Scientist: This site on 3-demethoxyubiquinol 3-hydroxylase is a helical surface rich in acidic side chains, mixed with lysines, histidines and a few nonpolar groups. How does an antibody Fv grip something so well suited to water?

The target is: MLDKTHIHNIIRVDHAGEYGAKRIYEGQIDFIKNPAMKMQIKEMLEHELEHLEYFENKIKTDHIRPTILLPFWHVAGYGLGAVTALLGDKMAMACTAAVETVIESHYQKQLDELAEGELKNSITKFQADEAHHKEIAIEEKALEAPLYGVFAKLIKTGSKTAIWLSERF

The starting Fv is: VH: EVQLVESGGGLVQPGGSLRLSCAASGFTFSDYRMSWVRQAPGKGLEWVATIMRRGSPTYYLDSVKGRFTISRDSSKNTLYLQMNSLRAEDTAVYYCAPDDRYYFAYWGQGTLVTVSS VL: DIQMTQSPSSLSASVGDRVTITCKASQNIRRYLAWYQQKPGKAPKTLIYLSSLLYTGVPSRFSGSGSGTDFTLTISSLQPEDFATYFCLQNNRSPLTFGQGTKVEIK

Structure prediction before any mutation:
Amino acid sequence: MLDKTHIHNIIRVDHAGEYGAKRIYEGQIDFIKNPAMKMQIKEMLEHELEHLEYFENKIKTDHIRPTILLPFWHVAGYGLGAVTALLGDKMAMACTAAVETVIESHYQKQLDELAEGELKNSITKFQADEAHHKEIAIEEKALEAPLYGVFAKLIKTGSKTAIWLSERF
Amino acid sequence: EVQLVESGGGLVQPGGSLRLSCAASGFTFSDYRMSWVRQAPGKGLEWVATIMRRGSPTYYLDSVKGRFTISRDSSKNTLYLQMNSLRAEDTAVYYCAPDDRYYFAYWGQGTLVTVSS
Amino acid sequence: DIQMTQSPSSLSASVGDRVTITCKASQNIRRYLAWYQQKPGKAPKTLIYLSSLLYTGVPSRFSGSGSGTDFTLTISSLQPEDFATYFCLQNNRSPLTFGQGTKVEIK
């Protein structure tokens, strides 16, 4: 069983991750030109807003401190989304696939240690959604993005660093 | 005690119109997107339409697109389905169901719509 | 559109039997599959969601498994109240689609 402080850290970092994902999608939506792709990203954003609302409610009801880094993720997420969308559909989807891979993996580590209960069930739902977004991105040619290997590695490293920082601050 | 009470069904001629209502209580209506699912007599289940928590976007089965309109009124905790240009194949029991995208959380008892000459 | 095919369409079983129902999707739906139970004249009841998670209040004799395109609902020891029609639902993408149903009858 995890103690209360550890549960609060899980909710804090997950809140930060969902907020960052929201900002990435908002940046992508503002700059993606393909109407079909924009609609797809809006659907994925709606899913992230549902996840974010869950963690925001947990923060309020359980009196959990959100990460002090949220203003940074507010700007950095949007910037990442906007820049990758300006580079084209494939680059935007490469960003999505990379970020969702890190989030999916991060959720799995949490699920491996969480006791049965409402929180574990909710994170299981959210992980399924993140895996789905990754699959959509791959179907939309994320792996065909220019310099995908390097780009994905940079985004994954940045996402892991953001999680590590959000766990601590 | 979740309650979902569908109403507005009945007998109508082809080309006619009906408006279904679903009054909800016992849960936070605004937390759920809402769906209509129908079942023709002796047949399986068929999804008809979904409306998001904020009233848009909406999604429809292709065969009802342009004829049916789903809407909601959060102040009355009520879901609606306006059905126009009804056809014989629309004959079914219509269920309303809160939908959290993983499963239909609750189901009403349904209201029968019969489209017959 | 994603077609859902259930097998068998009906089966006869005795109380205490292990019952297995399968559902196949025409496309990858990952884990976005739910199972419903319906008795004559009644609305469906939710049993399983996300392929394997038990809905609140559902007896532990019900279990689900699978991902991708092949899914299974298992009743480990059939009880008298379990004689019903069972439906799978994919909710991976619109339009949402149900399997045609499997009727479980008393042998």
């Amino acid at each position: 069983m995890l103690d209360k402080t550890h549960i609060h850290n899980i909710i804090r970092v997950d809140h930060a991750g969902e907020y960052g994902a929201k900002r990435i999608y908002e940046g992508q939506i503002d700059f993606i030109k393909n109407p079909a792709m924009k609609m797809q990203i809006k659907e994925m954003l709606e899913h992230e807003l549902e996840h974010l609302e869950y963690f925001e409610n947990k923060i309020k009801t359980d009196h959990i401190r959100p990460t002090i880094l949220l203003p940074f993720w507010h700007v950095a997420g949007y910037g990442l989304g906007a820049v990758t969308a300006l580079l084209g559909d494939k680059m935007a989807m490469a960003c999505t696939a990379a970020v969702e891979t890190v989030i999916e993996s991060h959720y799995q580590k949490q699920l491996d240690e969480l006791a049965e209960g409402e929180l574990k069930n909710s994170i299981t739902k959210f992980q399924a959604d993140e895996a789905h977004h990754k699959e959509i991105a791959i179907e939309e040619k994320a792996l065909e993005a220019p310099l995908y290997g390097v780009f994905a590695k940079l985004i994954k490293t940045g996402s892991k660093t953001a999680i590590w920082l959000s766990e601590r601050f | 005690e979740v309650q979902l009470v569908e109403s507005g069904g009945g007998l109508v001629q082809p080309g006619g119109s009906l408006r279904l209502s679903c009054a909800a209580s016992g849960f936070t209506f605004s937390d759920y997107r809402m769906s209509w699912v129908r079942q023709a007599p002796g047949k399986g289940l068929e999804w008809v339409a979904t409306i998001m928590r904020r009233g848009s976007p909406t999604y429809y089965l292709d065969s009802v697109k342009g004829r049916f309109t789903i809407s909601r009124d959060s102040s009355k905790n009520t879901l609606y389905l306006q059905m126009n240009s009804l056809r014989a194949e629309d004959t079914a029991v219509y269920y309303c169901a809160p939908d959290d995208r993983y499963y239909f959380a609750y189901w009403g008892q349904g209201t029968l719509v019969t489209v017959s000459s | 559109d994603i077609q859902m095919t259930q097998s068998p369409s009906s089966l006869s079983a005795s109380v205490g039997d292990r019952v297995t129902i399968t559902c196949k999707a025409s496309q990858n739906i990952r884990r976005y599959l739910a199972w419903y139970q319906q008795k004559p004249g009644k609305a469906p009841k939710t049993l399983i969601y996300l392929s394997s998670l038990l809905y609140t209040g559902v007896p532990s004799r019900f279990s689900g498994s699978g991902s991708g395109t092949d899914f299974t609902l298992t009743i480990s020891s059939l009880q008298p109240e379990d004689f019903a029609t069972y439906f799978c639902l994919q909710n991976n993408r619109s339009p949402l689609t149900f399997g045609q149903g499997t009727k479980v009858e008393i042998k």

Colleague: It must repay the cost of displacing that water with paired charges, hydrogen bonds and close packing. All structures and outcomes here are computed predictions, not assay measurements. Numbering runs sequentially along each chain, and each mutant is compared with the parent, the best design so far.

Scientist: What happens with heavy-chain R to Y at position 53, light-chain Y to S at position 32 and light-chain N to Y at position 92?

Colleague: Predicted affinity is lower. Heavy-chain position 53 trades a salt bridge with target E53 for a hydrogen bond to H47. Light-chain S32 gives up the tyrosine's contacts with target A128, D129 and H132, while Y92 only grazes the surface. The pose shifts too, so no single replacement can be blamed.

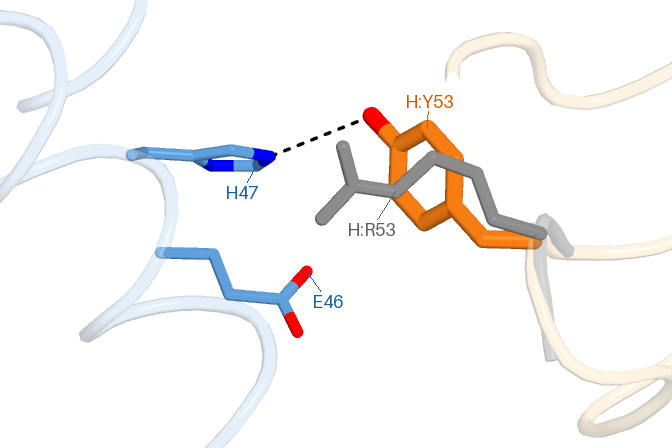
Heavy-chain R to Y at position 53 near target E46 and H47, with the old binder overlaid on the new pose, the old side chain gray, the new orange and target residues blue. In every panel, a dashed line is a polar contact in that particular model; the description keeps to bonds found in a majority of the models.

Scientist: And heavy-chain S to D at position 56 and Y to H at position 102, with light-chain N to A at position 92?

Colleague: This mutant underperforms in silico. Heavy-chain Y102 has the most to lose, since it packs against and hydrogen-bonds to target K125 and D129. But the model finds no reliable pose, leaving the cause open.

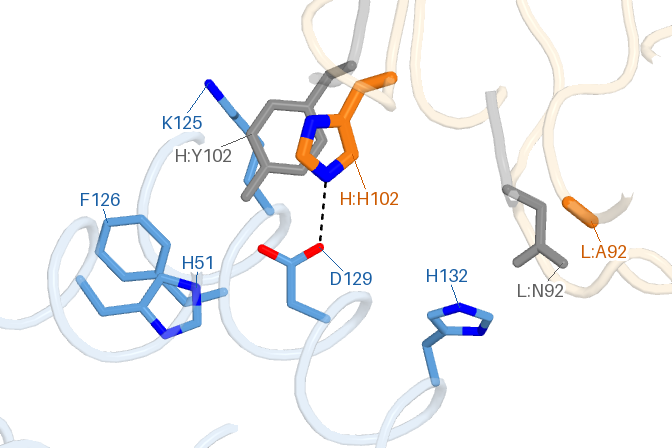
Heavy-chain Y to H at position 102 and light-chain N to A at position 92, with target H51, K125, F126, D129 and H132.

Scientist: What about heavy-chain Y to H at position 102 alone?

Colleague: It is predicted to diminish binding. Histidine still packs on target K125 and hydrogen-bonds to D129, but loses the bond to the K125 backbone and the packing on D129. The smaller ring may cover this spot less fully.

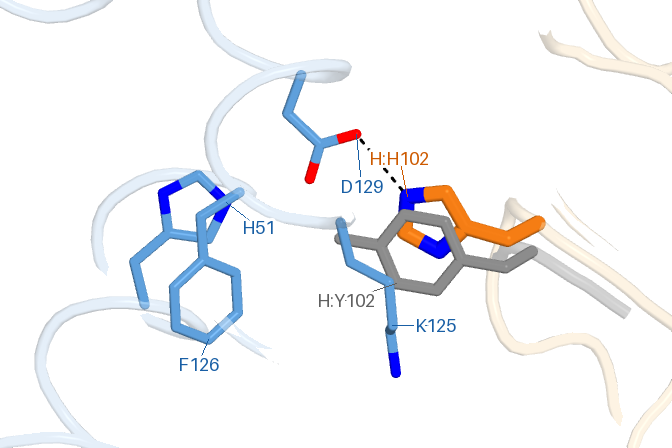
Heavy-chain Y to H at position 102, with target H51, K125, F126 and D129.

Scientist: Next door in CDR-H3, what does heavy-chain R to N at position 101 do?

Colleague: Predicted affinity is much lower, and no dependable pose emerges. The arginine forms salt bridges with target E50 and D129, and both stacks against and hydrogen-bonds to H47. Short, neutral asparagine presumably lacks the reach and charge to do that.

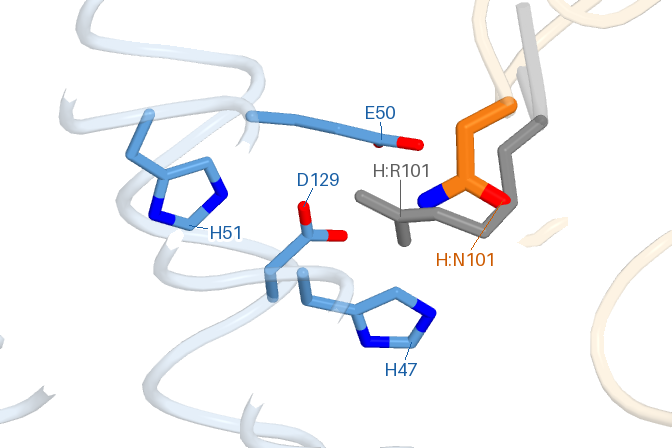
Heavy-chain R to N at position 101, with target H47, E50, H51 and D129.

Scientist: How does light-chain Y to F at position 32 fare?

Colleague: Predicted affinity is about the same. Phenylalanine keeps the packing on target A128 and H132, while the hydrogen bonds to A128 and D129 disappear, as does that between heavy-chain R101 and target H47. I infer that the ring matters more than the hydroxyl. The parent keeps its tyrosine.

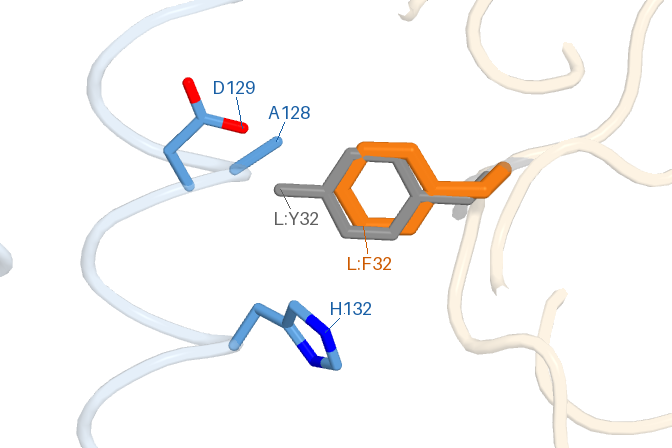
Light-chain Y to F at position 32, with target A128, D129 and H132.

Scientist: And heavy-chain P to L at position 57, in CDR-H2?

Colleague: It is predicted to boost binding, and this mutant becomes the parent. Proline makes no steady contact, whereas leucine reaches target M39, probably burying nonpolar surface on both sides.

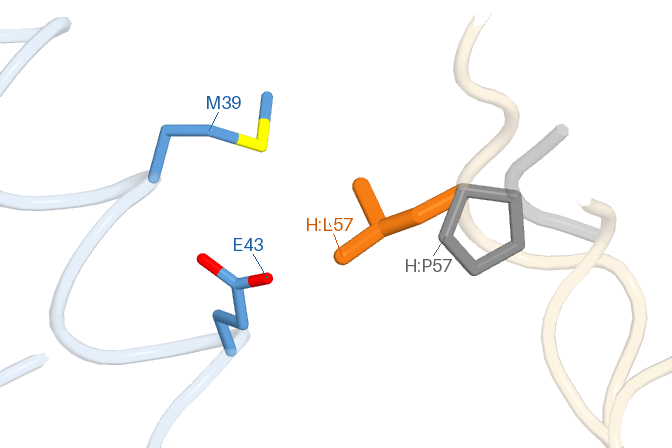
Heavy-chain P to L at position 57, with target M39 and E43.

Scientist: What about light-chain Y to K at position 32 with L to M at position 50?

Colleague: The mutant is far less likely to bind, by the model, and its pose is uncertain. The ring at 32 is gone, along with the leucine resting on target T124, K125 and A128. Flexible chains may fit this patch poorly, though the two effects cannot be separated.

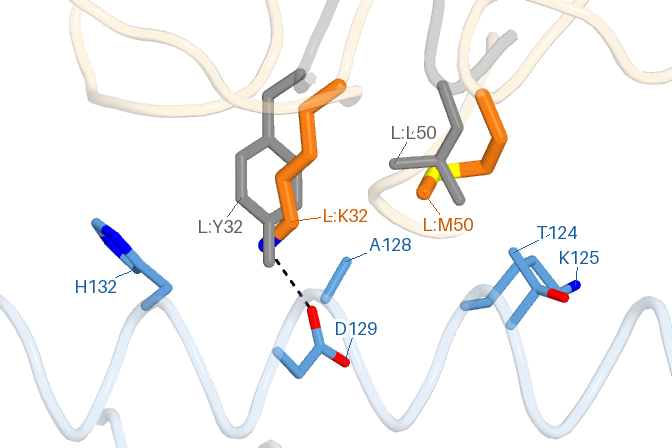
Light-chain Y to K at position 32 and L to M at position 50, with target T124, K125, A128, D129 and H132.

Scientist: How does heavy-chain Y to H at position 102 do in the current parent?

Colleague: It again underperforms in silico. The same backbone bond to target K125 and packing on D129 are lost, so the parent is unchanged.

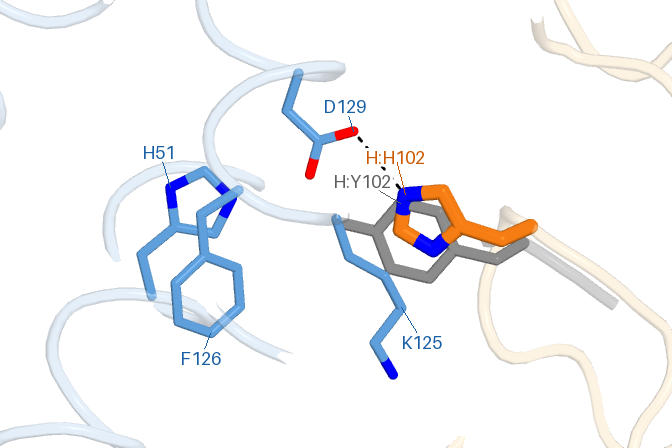
Heavy-chain Y to H at position 102, with target H51, K125, F126 and D129.

Scientist: And heavy-chain R to F at position 54?

Colleague: Predicted binding is essentially unchanged. Arginine only brushes target E46 and L49, and phenylalanine makes no lasting contact, so little seems to be at stake in this pose. Arginine stays.

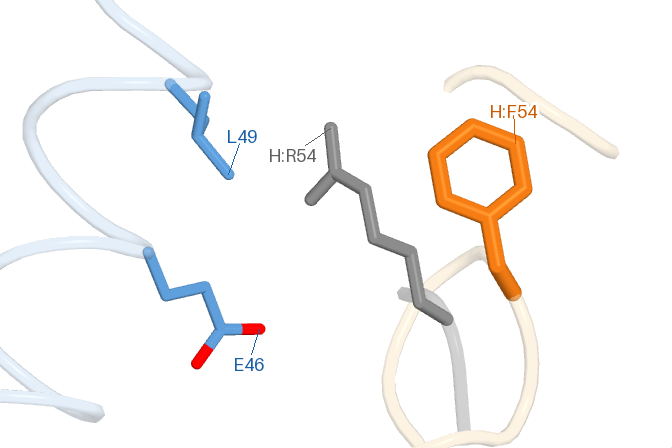
Heavy-chain R to F at position 54, with target E46 and L49.

Scientist: What comes of heavy-chain G to L at position 55 with light-chain N to K at position 92?

Colleague: Predicted affinity is higher, and both are carried forward. Where glycine offers no contact, leucine packs on target K42, L45 and E46; even charged residues have nonpolar stems. Lysine turns a glancing touch on target H132 into packing and forms a salt bridge with E135. Heavy-chain R54 also pairs with target E53, while light-chain R30 stops packing on E135. Either replacement, or both, could explain the gain.

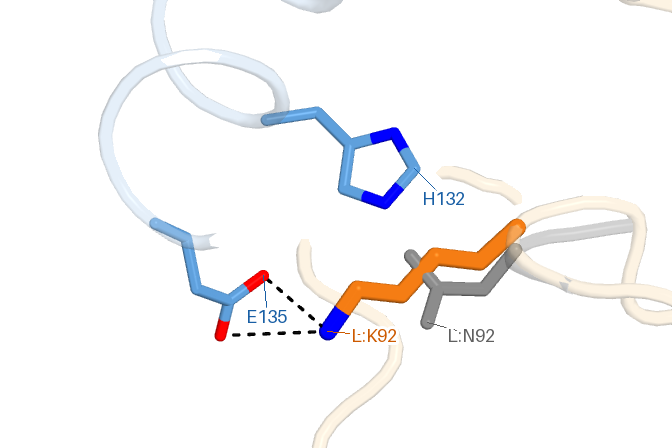
Light-chain N to K at position 92, with target H132 and E135.

Scientist: Now heavy-chain D to E at position 31 with light-chain L to E at position 53?

Colleague: They are predicted to diminish binding sharply. Heavy-chain position 31 stays negative beside target E53, and light-chain position 53 largely loses its packing on target T124. More acid facing an acidic surface may hurt, but the contacts hardly explain so large a drop.

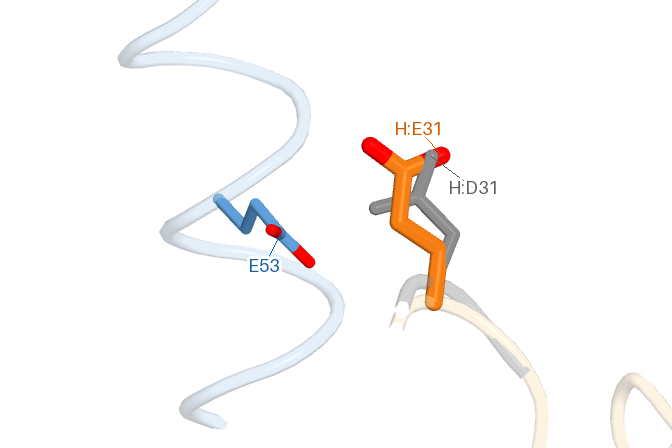
Heavy-chain D to E at position 31, with target E53.

Scientist: What about heavy-chain Y to K at position 59?

Colleague: This mutant outperforms in silico and becomes the parent. Tyrosine scarcely reaches target E43, whereas lysine forms a salt bridge with it. That apparently outweighs heavy-chain M52 losing its packing on target E46.

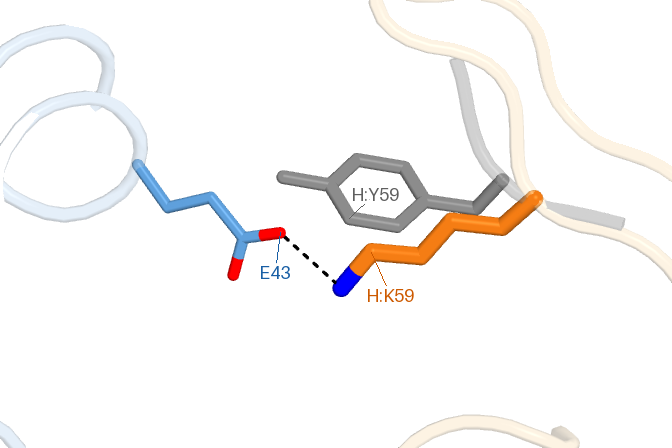
Heavy-chain Y to K at position 59, with target E43.

Scientist: And three heavy-chain replacements together: R to H at position 54, K to Y at position 59 and Y to H at position 102?

Colleague: The mutant is more likely to bind, by the model, so all three are kept. H54 gives up arginine's salt bridges with target E46 and E53, but hydrogen-bonds to both, using a backbone bond for E46, and extends its packing from E46 and L49 to E50. Y59 loses the salt bridge to target E43. H102 loses packing on target D129 but gains a bond to the K125 backbone.

Meanwhile heavy-chain R33 engages target H47 and takes over the E50 salt bridge from R101, and heavy-chain M52 packs on target E46 again. Since Y59 and H102 each fare worse in earlier comparisons, H54 is a plausible contributor, but no mutant isolates it.

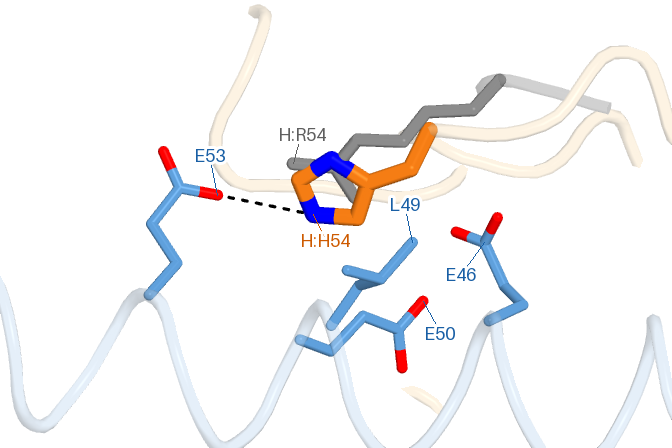
Heavy-chain R to H at position 54, with target E46, L49, E50 and E53.

Scientist: What does heavy-chain M to T at position 52 do?

Colleague: It is predicted to boost binding and is retained. Threonine keeps the packing on target E46 and adds a hydrogen bond. Heavy-chain L57 and Y59 now pack on target E43, with Y59 also hydrogen-bonding to it, perhaps because the smaller side chain lets the loop settle closer.

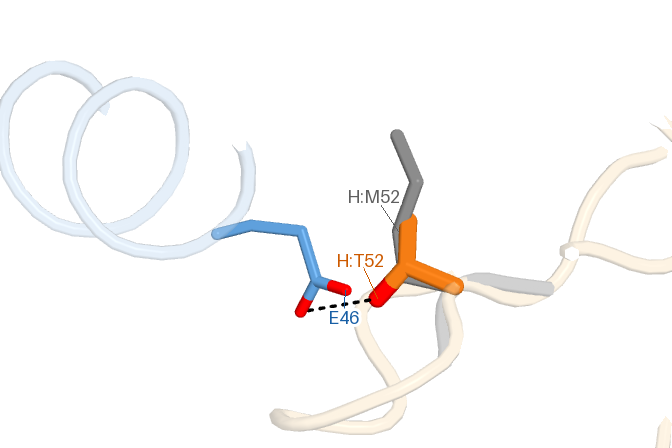
Heavy-chain M to T at position 52, with target E46.

Scientist: Which design is best overall?

Colleague: That last mutant, which far outperforms the starting Fv in silico and has a confidently modelled interface. Its differences from the start are heavy-chain T52, H54, L55, L57 and H102, and light-chain K92.

Its sequence is: VH: EVQLVESGGGLVQPGGSLRLSCAASGFTFSDYRMSWVRQAPGKGLEWVATITRHLSLTYYLDSVKGRFTISRDSSKNTLYLQMNSLRAEDTAVYYCAPDDRHYFAYWGQGTLVTVSS VL: DIQMTQSPSSLSASVGDRVTITCKASQNIRRYLAWYQQKPGKAPKTLIYLSSLLYTGVPSRFSGSGSGTDFTLTISSLQPEDFATYFCLQNKRSPLTFGQGTKVEIK

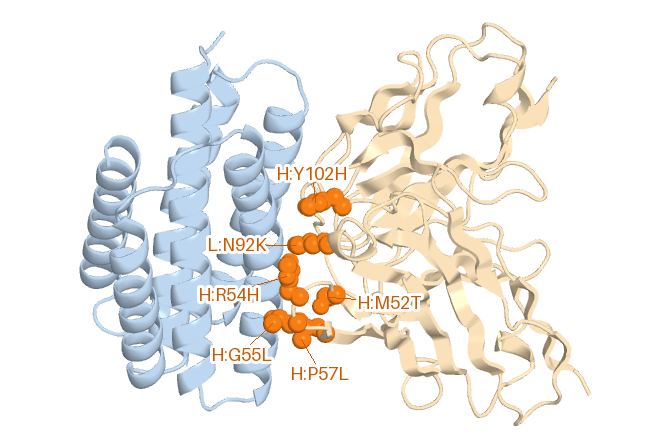
The whole final complex, with the target pale blue, the binder pale orange and side chains that differ from the start as orange spheres.

Scientist: So what does this target want from a binder?

Colleague: The predictions favor positive or hydrogen-bonding groups facing its acids and H47: heavy-chain R33, R53 and R101 around target H47, E50 and E53, heavy-chain T52 and H54 at target E46, and light-chain K92 and R93 at target E135 and E139. They favor leucines at heavy-chain 55 and 57 along the helix from target M39 to L49. Around target T124 to H132, they favor rings at light-chain 32 and heavy-chain 102, leucines at light-chain 50 and 53, and heavy-chain D100 opposite target K125.

The best residues at heavy-chain 59 and 102 may depend on their neighbors. The clearest thing to avoid is replacing heavy-chain R101 with a short, neutral residue. Losing the ring at light-chain 32 or adding acidic groups also looks unfavorable, though that evidence comes only from combined replacements.